Fitting a minibinder to an AMP-binding enzyme C-terminal domain

This site sets charged side chains, greasy ones and exposed backbone side by side. A binder must cover the hydrophobic part while supplying partners for the polar groups it takes away from water. The target is an AMP-binding enzyme C-terminal domain-containing protein from an Actinomycetes bacterium, and the binder is a 72-residue helical protein. All structures and binding effects here are computed, not measured in a laboratory.

Target sequence: MDRESDMILSGGVNIYPREIEDALLLHPEIVEVAVVGRPSREWGEEVVAYVVTNSSRPVEQLVAEAIGDVAPYKRPRQTFLVESLPRNSTGKLLKRELRDQAAATGTTPEVSA

Starting binder sequence: SLSPSEIYNKVVPIAKRVLPKLDEESGEKLVSIMRSFRTTGDSDLFFESLRELFRKNGFEKELEEVERIRAQ

A model of the two together, with the target as the first chain:
Amino acid sequence: MDRESDMILSGGVNIYPREIEDALLLHPEIVEVAVVGRPSREWGEEVVAYVVTNSSRPVEQLVAEAIGDVAPYKRPRQTFLVESLPRNSTGKLLKRELRDQAAATGTTPEVSA
Amino acid sequence: SLSPSEIYNKVVPIAKRVLPKLDEESGEKLVSIMRSFRTTGDSDLFFESLRELFRKNGFEKELEEVERIRAQ
Repeated sequence: MDRESDMILSGGVNIYPREIEDALLLHPEIVEVAVVGRPSREWGEEVVAYVVTNSSRPVEQLVAEAIGDVAPYKRPRQTFLVESLPRNSTGKLLKRELRDQAAATGTTPEVSA
Repeated sequence: SLSPSEIYNKVVPIAKRVLPKLDEESGEKLVSIMRSFRTTGDSDLFFESLRELFRKNGFEKELEEVERIRAQ
């Protein structure tokens, strides 16, 4: 199981992406989700989400509706609306690739419709 | 009686409370049960699947909540 290597350490607190991913996946307009950490000067790491939707609504609004009672420090600091998530030939999600993308986002503005 | 959409929306908060307390396999199963119901609308299968999962994992209080929704 790769859960420990997937863990996000933010402000000294362990955050498990699956908790957030599962909550988001229950939203009818969210098709796929991947949650990763990215480097943060203030927190060590901070939570970001990559979300595929079947909706024209702003992805931040969908996430806010879906996140519910998840504690504020666990909520994505930034959400990226994407067309698809990177997967290998067997369909396995390539989270390392997403972590690399997230680490670079300090120079790329996020856009939400 | 409730429509599938109404049933789903009432169960979602219960599922969100249960999910963090399940191991990975059971959590994936719960998400699968929820998302499958969105496609099928088969409420009998939905409630039976939730009952099995919640009972197996000791969520008797949450099962009572789900059964109250079914009874509406």

One target helix presents Arg18, Glu19, Asp22, Ala23, Leu25 and Leu26, followed by a loop with His27, Pro28 and Ile30. The target's Arg3, Val31 and Ala66 lie nearby. Below, target residues are always identified as such, and all others belong to the binder. Each design is compared with the baseline, the best design so far.

Q: Is Tyr8→Phe + Glu28→Tyr predicted to weaken or strengthen the binder's grip?

A: It weakens it greatly, and no reliable pose emerges. In the baseline, Tyr8 on helix 1 hydrogen-bonds to the target's Leu26 backbone, while Glu28 on helix 2 forms a salt bridge with the target's Arg18. Losing the hydroxyl, the charge or both could be responsible.

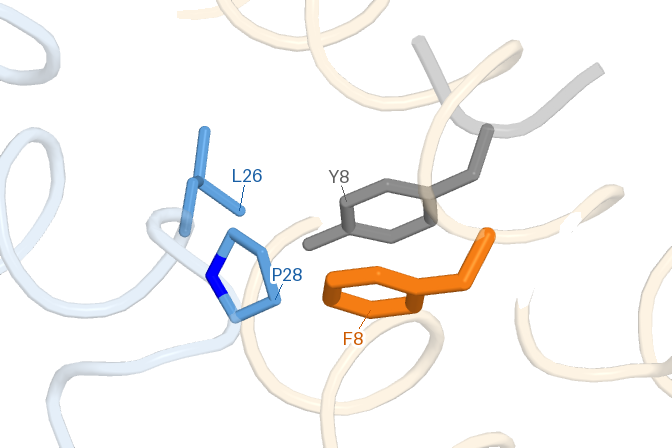
Tyr8→Phe is shown beside the target's Leu26 and Pro28, with the old side chain gray, the new one orange and target residues blue. The close-ups each come from a single predicted structure, whose polar contacts are dashed; only those that persist from model to model count as bonds in the text.

Q: Is Lys16→Arg + Leu19→Val expected to bind worse?

A: Yes, worse. Arg16 keeps the lysine's hydrogen bond to the target's Ala66 backbone and also reaches its Glu65 backbone. However, Leu19 rests against the target's Leu26, whereas the shorter valine meets its Asp22. That poorer hydrophobic match may outweigh the gain.

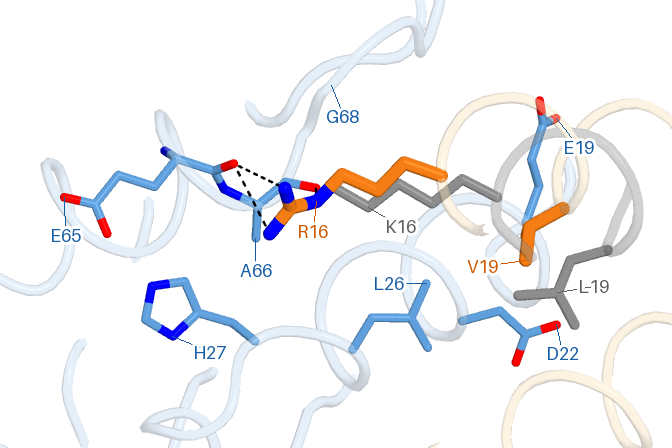
Lys16→Arg + Leu19→Val is shown near the target's Asp22, Leu26, Glu65 and Ala66.

Q: Would the model prefer Tyr8→Gly + Ala15→Gly to the baseline?

A: No, the baseline is predicted to bind better. Gly8 gives up the tyrosine's contacts with the target's Leu26 and Pro28, and Lys16 loses its backbone hydrogen bond. Position 15 only grazes the target either way, but glycines may also loosen helix 1.

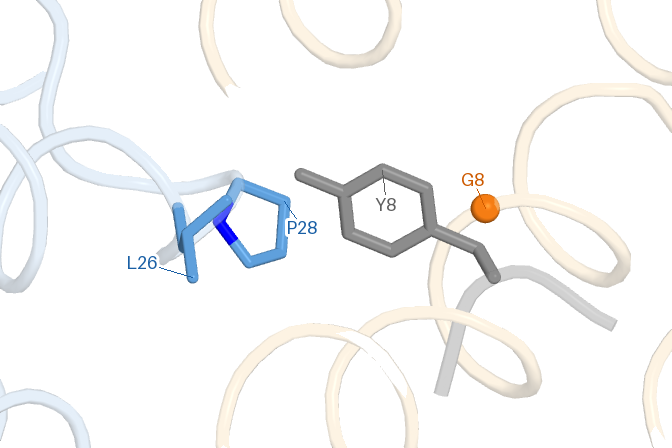
Tyr8→Gly is shown beside the target's Leu26 and Pro28.

Q: Is Glu24→Val + Met34→Tyr a good or bad idea for binding?

A: A bad idea; predicted binding drops. On helix 2, Val24 cannot keep the glutamate's salt bridge to the target's Arg18. Tyr34 lies against the target's Leu26 as methionine does, but Tyr8 and Arg38 lose backbone hydrogen bonds, perhaps because the ring shifts the fit.

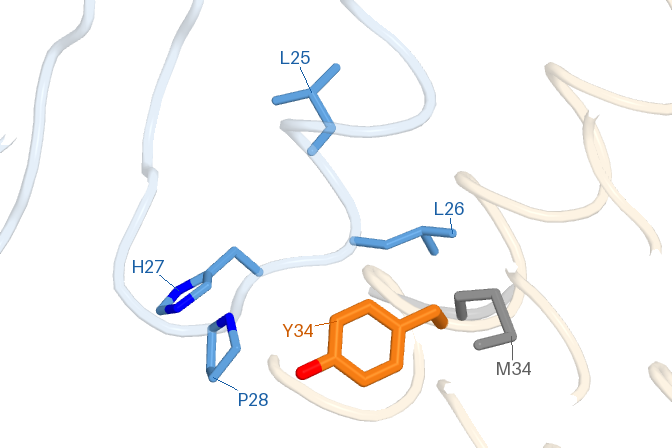
Met34→Tyr is shown near the target's Leu25, Leu26 and Pro28.

Q: What would you expect from Leu19→Pro + Glu28→Phe + Arg38→Lys?

A: Expect much weaker binding, with no dependable docking. Proline may distort helix 1, and Phe28 cannot form a salt bridge. Lysine keeps the charge of Arg38 but lacks its guanidinium, the likely donor to the target's Leu25 backbone.

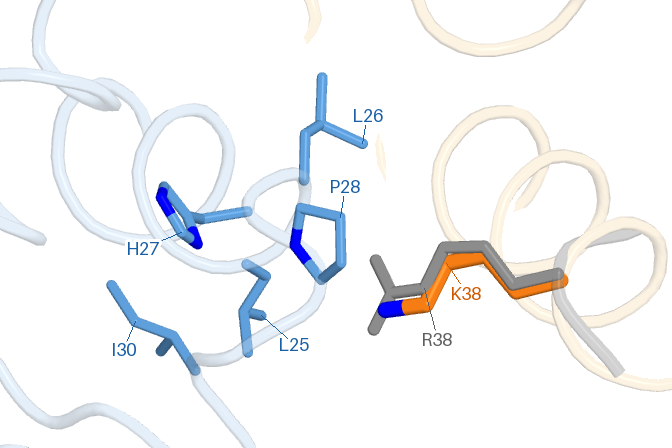
Arg38→Lys is laid onto the baseline pose near the target's Leu25 and Pro28.

Q: Is Glu24→Lys + Glu28→Met + Arg38→Gln a weaker or stronger partner?

A: Far weaker, the prediction suggests, and its placement is uncertain. The glutamates that pair with the target's Arg18 disappear, and Lys24 could repel that arginine. Glutamine may also be too short to replace Arg38.

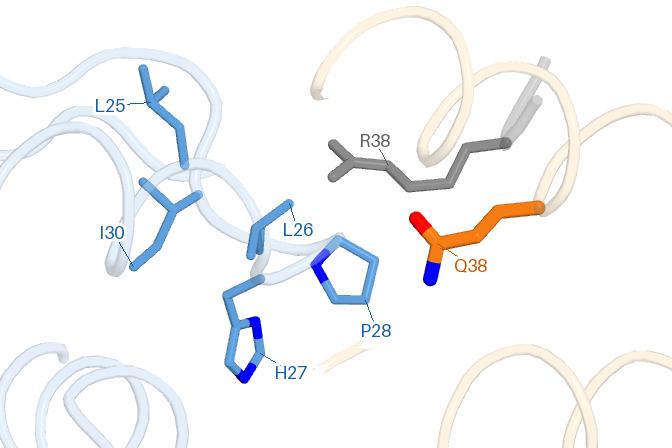
Arg38→Gln is shown near the target's Leu25, His27 and Pro28.

Q: Does Lys16→Phe + Leu19→His + Val31→Asn weaken or strengthen the modelled grip?

A: It weakens it sharply, leaving no trustworthy pose. Phe16 cannot donate the lysine's hydrogen bond. Leu19 and Val31, which cover the target's Leu26 and Leu25 respectively, become polar and probably suit those leucines poorly.

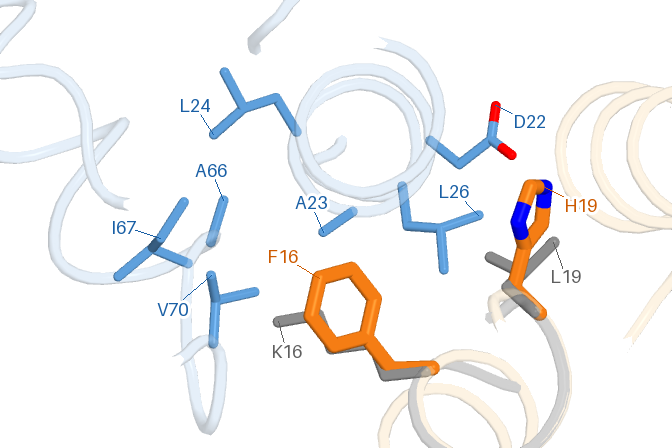
Lys16→Phe + Leu19→His is laid onto the baseline pose near the target's Ala23, Leu26 and Ala66.

Q: Is Val12→Pro + Met34→Leu going to bind worse in the model?

A: Yes, much worse, and the complex cannot be placed reliably. Val12 only brushes the target's Leu26, but proline there would interrupt the backbone hydrogen bonding of helix 1. That seems a likelier cause than the conservative change at 34, though neither is tested alone.

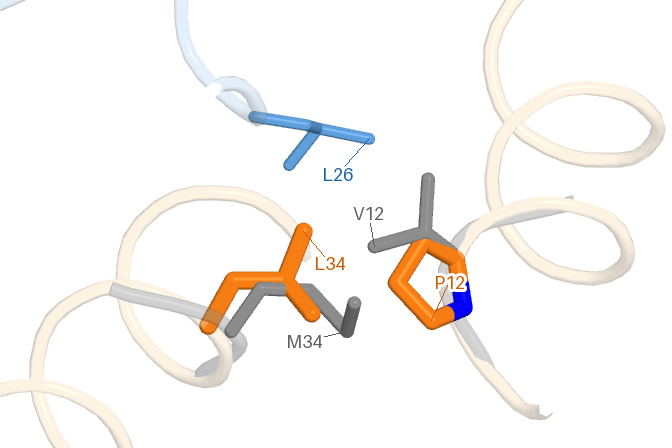
Val12→Pro + Met34→Leu is laid onto the baseline pose beside the target's Leu26.

Q: Would Lys16→Tyr + Gly27→Arg + Ser36→Asn be preferred over the baseline?

A: Yes, it is predicted to bind better, and it becomes the baseline. Tyr16 trades the lysine's hydrogen bond for bonds to the backbone of the target's Ala23 and His27, while its ring nestles against the target's Ala23, Leu26 and Ala66. Arg27 forms a salt bridge with the target's Asp22, where glycine offers nothing. Position 36 stays out of contact, and Glu24 and Glu28 now pair with the target's Arg3. Tyr16 and Arg27 are both plausible contributors, but their shares are unknown.

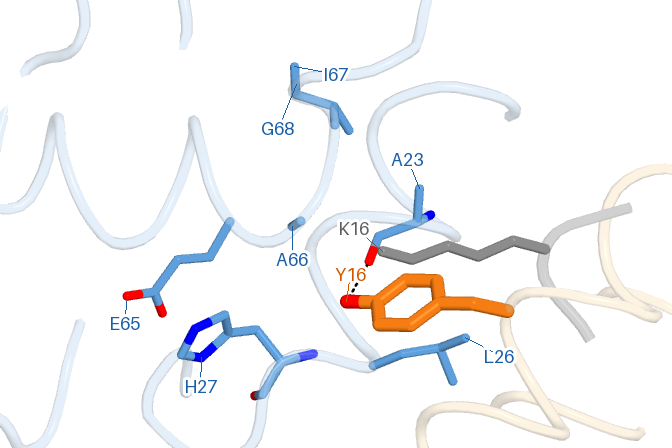
Lys16→Tyr is shown among the target's Ala23, Leu26, His27 and Ala66.

Q: Val12→Pro + Glu24→Asp + Glu28→Lys: good idea or bad?

A: Bad; predicted binding falls steeply and no convincing pose remains. Proline again threatens helix 1. Asp24 shortens one acid facing the target's Arg3, and Lys28 reverses the other's charge.

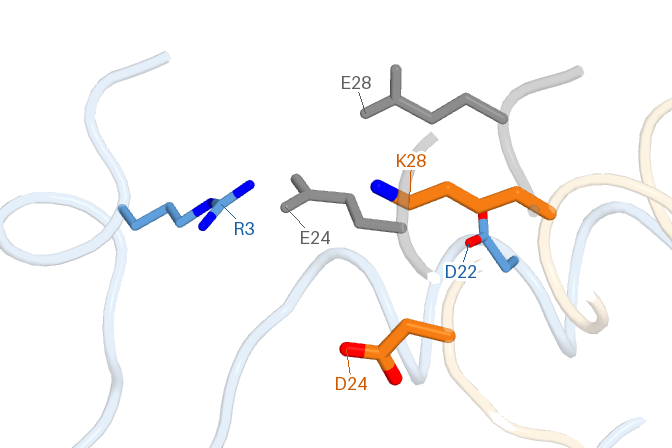
Glu24→Asp + Glu28→Lys is shown near the target's Arg3 and Asp22.

Q: What would you expect if Leu19→Lys + Arg27→Lys + Val31→Ala were applied?

A: Expect far weaker binding, without a settled pose. Lys27 could still pair with the target's Asp22, but Lys19 brings charge to its Ala23 and Leu26, and Ala31 offers less cover for its leucines. The hydrophobic center probably suffers.

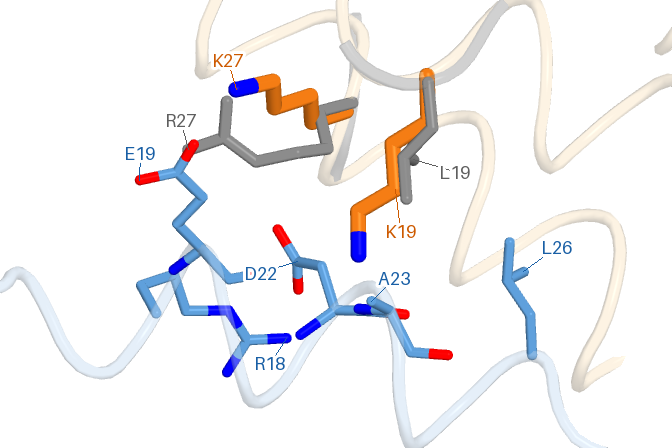
Leu19→Lys + Arg27→Lys is laid onto the baseline pose near the target's Asp22, Ala23 and Leu26.

Q: Is Leu19→Trp + Arg35→Ile + Arg38→Leu a weaker or stronger partner?

A: Much weaker, by prediction, with no clear binding position. In the baseline, Arg35 and Arg38 hydrogen-bond to the target's backbone between Leu25 and Val31, which hydrocarbon side chains cannot do. Tryptophan may also crowd the leucine's space.

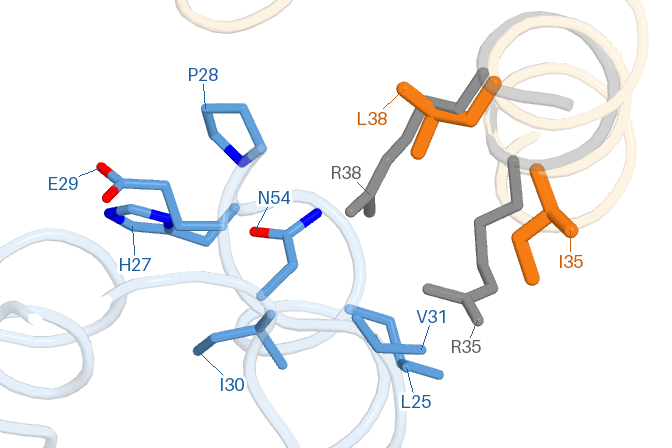
Arg35→Ile + Arg38→Leu is laid onto the baseline pose near the target's Leu25, Pro28, Ile30 and Val31.

Q: Should Glu24→Met + Glu28→Lys + Val31→Leu weaken or strengthen the grip?

A: It weakens the predicted grip greatly, and the pose is unresolved. The acids facing the target's Arg3 give way to a neutral residue and a like charge. Leu31 stays hydrophobic, and any effect of its extra bulk is masked.

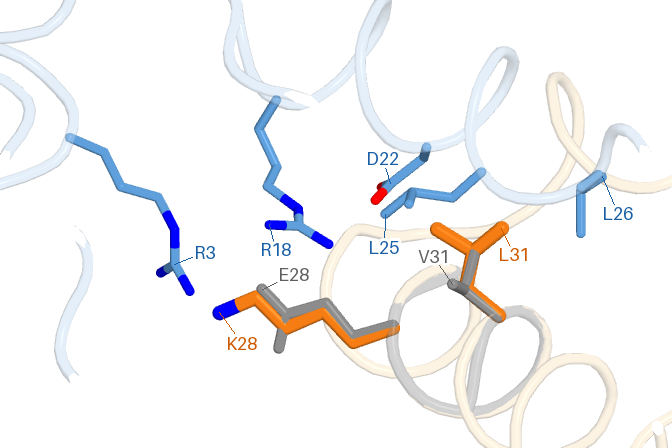
Glu28→Lys + Val31→Leu is laid onto the baseline pose near the target's Arg3, Leu25 and Leu26.

Q: Is Val12→Leu + Ser49→Asn expected to bind worse?

A: No, better, and both substitutions join the baseline. Where valine just skims the target's Leu26, the longer leucine settles against its Leu26 and Pro28. Position 49, on helix 3, makes no lasting target contact, so fuller hydrophobic packing is the likelier explanation. Arg27 also reaches the target's Glu19, and Glu28 returns from the target's Arg3 to its Arg18.

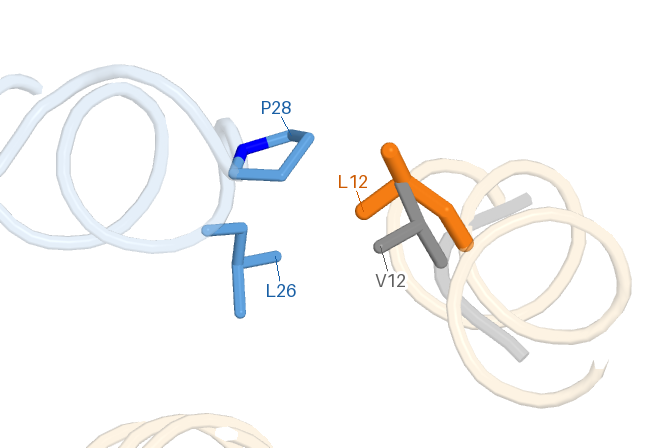
Val12→Leu is shown beside the target's Leu26 and Pro28.

Q: Would the model prefer Tyr16→Arg + Glu24→Ile + Met34→Glu to the baseline?

A: No, the baseline is predicted to bind far better, and this design finds no credible pose. It removes the well-packed ring at 16 and the salt bridges from Glu24 to the target's Arg3 and Arg18. It also puts an acid beside the target's greasy Leu26.

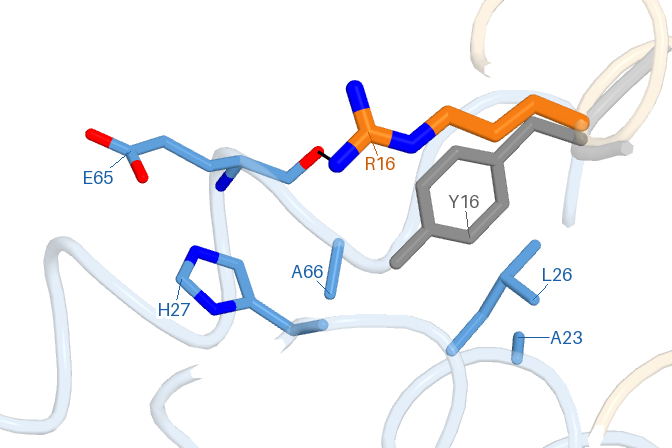
Tyr16→Arg is shown near the target's Ala23, Leu26, His27 and Ala66.

Q: Is Tyr16→Phe + Ser43→Thr + Arg55→Glu a good or bad idea?

A: A bad idea; computed binding drops. Phe16 keeps the ring's packing but loses the hydrogen bonds to the target's Ala23 and His27, and Leu12 slips off the target's Pro28. Positions 43 and 55 on helix 3 stay clear of the target. The missing hydroxyl is therefore the leading suspect, although effects on the fold are possible.

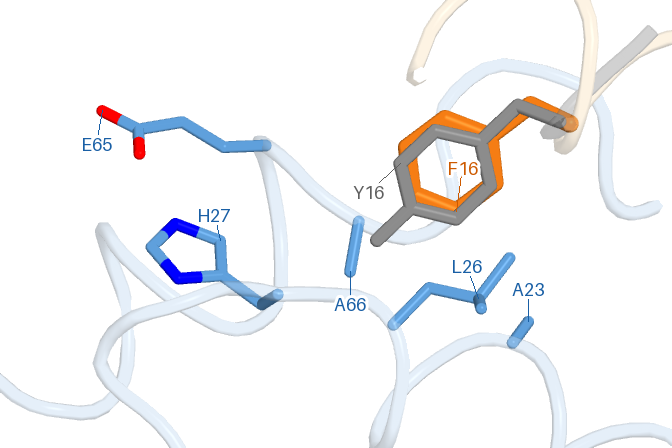
Tyr16→Phe is shown among the target's Ala23, Leu26, His27 and Ala66.

Q: What would you expect from Leu19→Phe + Arg35→Ala?

A: Expect much weaker binding. Phe19 keeps the leucine's contacts and spreads onto the target's Glu19 and Asp22, while Arg27 loses its salt bridge and Glu28 nears the like-charged target Asp22. Ala35 abandons the hydrogen bonds to the backbone of the target's Leu25, Ile30 and Val31. A broader contact at 19 apparently cannot pay for these polar losses, and may cause some.

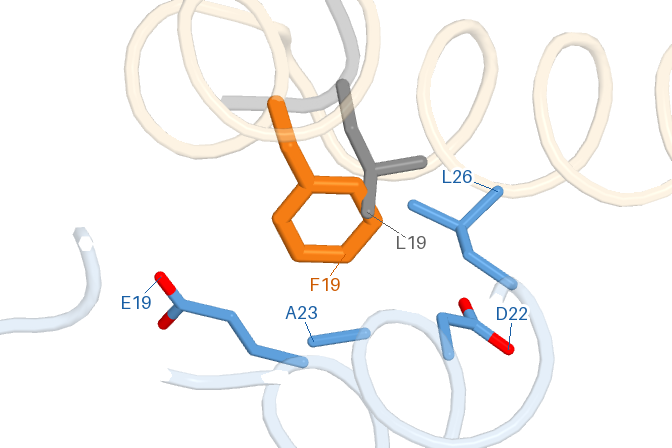
Leu19→Phe is shown near the target's Glu19, Asp22, Ala23 and Leu26.

Q: Is Tyr8→Phe + Arg27→Asn + Glu28→Asp a weaker or stronger partner?

A: Far weaker, it appears from the model. Phe8 still touches the target's Pro28 but loses the hydrogen bond to its Leu26. Asn27 gives up the salt bridge to the target's Asp22. Asp28 still pairs with the target's Arg18 but sits near that same aspartate, so repulsion probably adds to the cost.

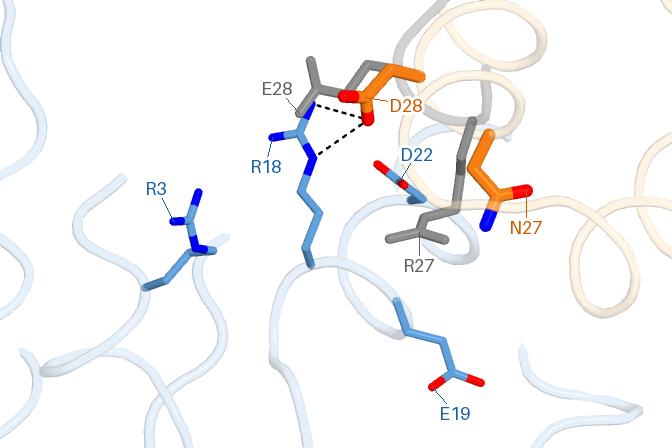
Arg27→Asn + Glu28→Asp is shown near the target's Arg18, Glu19 and Asp22.

The best design overall carries Val12→Leu + Lys16→Tyr + Gly27→Arg + Ser36→Asn + Ser49→Asn. It is predicted to bind far better than the start, with a confidently modelled interface.

Final binder sequence: SLSPSEIYNKVLPIAYRVLPKLDEESREKLVSIMRNFRTTGDSDLFFENLRELFRKNGFEKELEEVERIRAQ

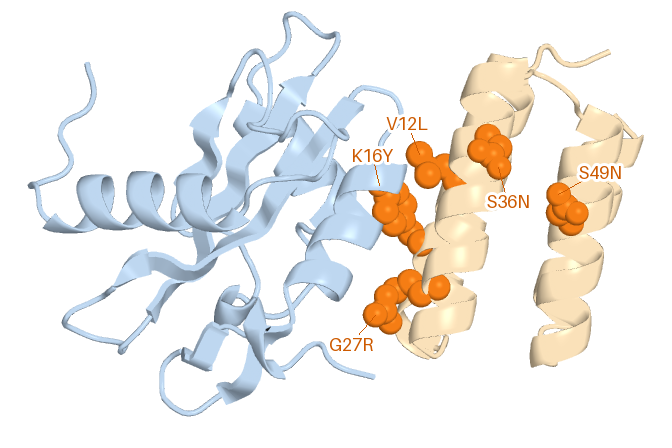
The whole final complex shows the target in pale blue and the binder in pale orange, with side chains that differ from the start as orange spheres.

The predictions favor a hydrophobic center, with Leu12, Leu19, Val31 and Met34 gathered around the target's Leu26. Around it they favor side chains that bond to exposed target backbone: tyrosines at 8 and 16, whose rings also pack, and arginines at 35 and 38. At the charged edge they favor Arg27 opposite the target's Asp22, and glutamates at 24 and 28 toward its Arg3 and Arg18.

They disfavor proline or glycine in helix 1, polar or charged residues in the center, changes of size at 19, loss of the tyrosine hydroxyls or interface arginines, and removing, shortening or reversing the acids. Because the substitutions always come in groups, these preferences are inferred from combinations, and no single residue's contribution is established.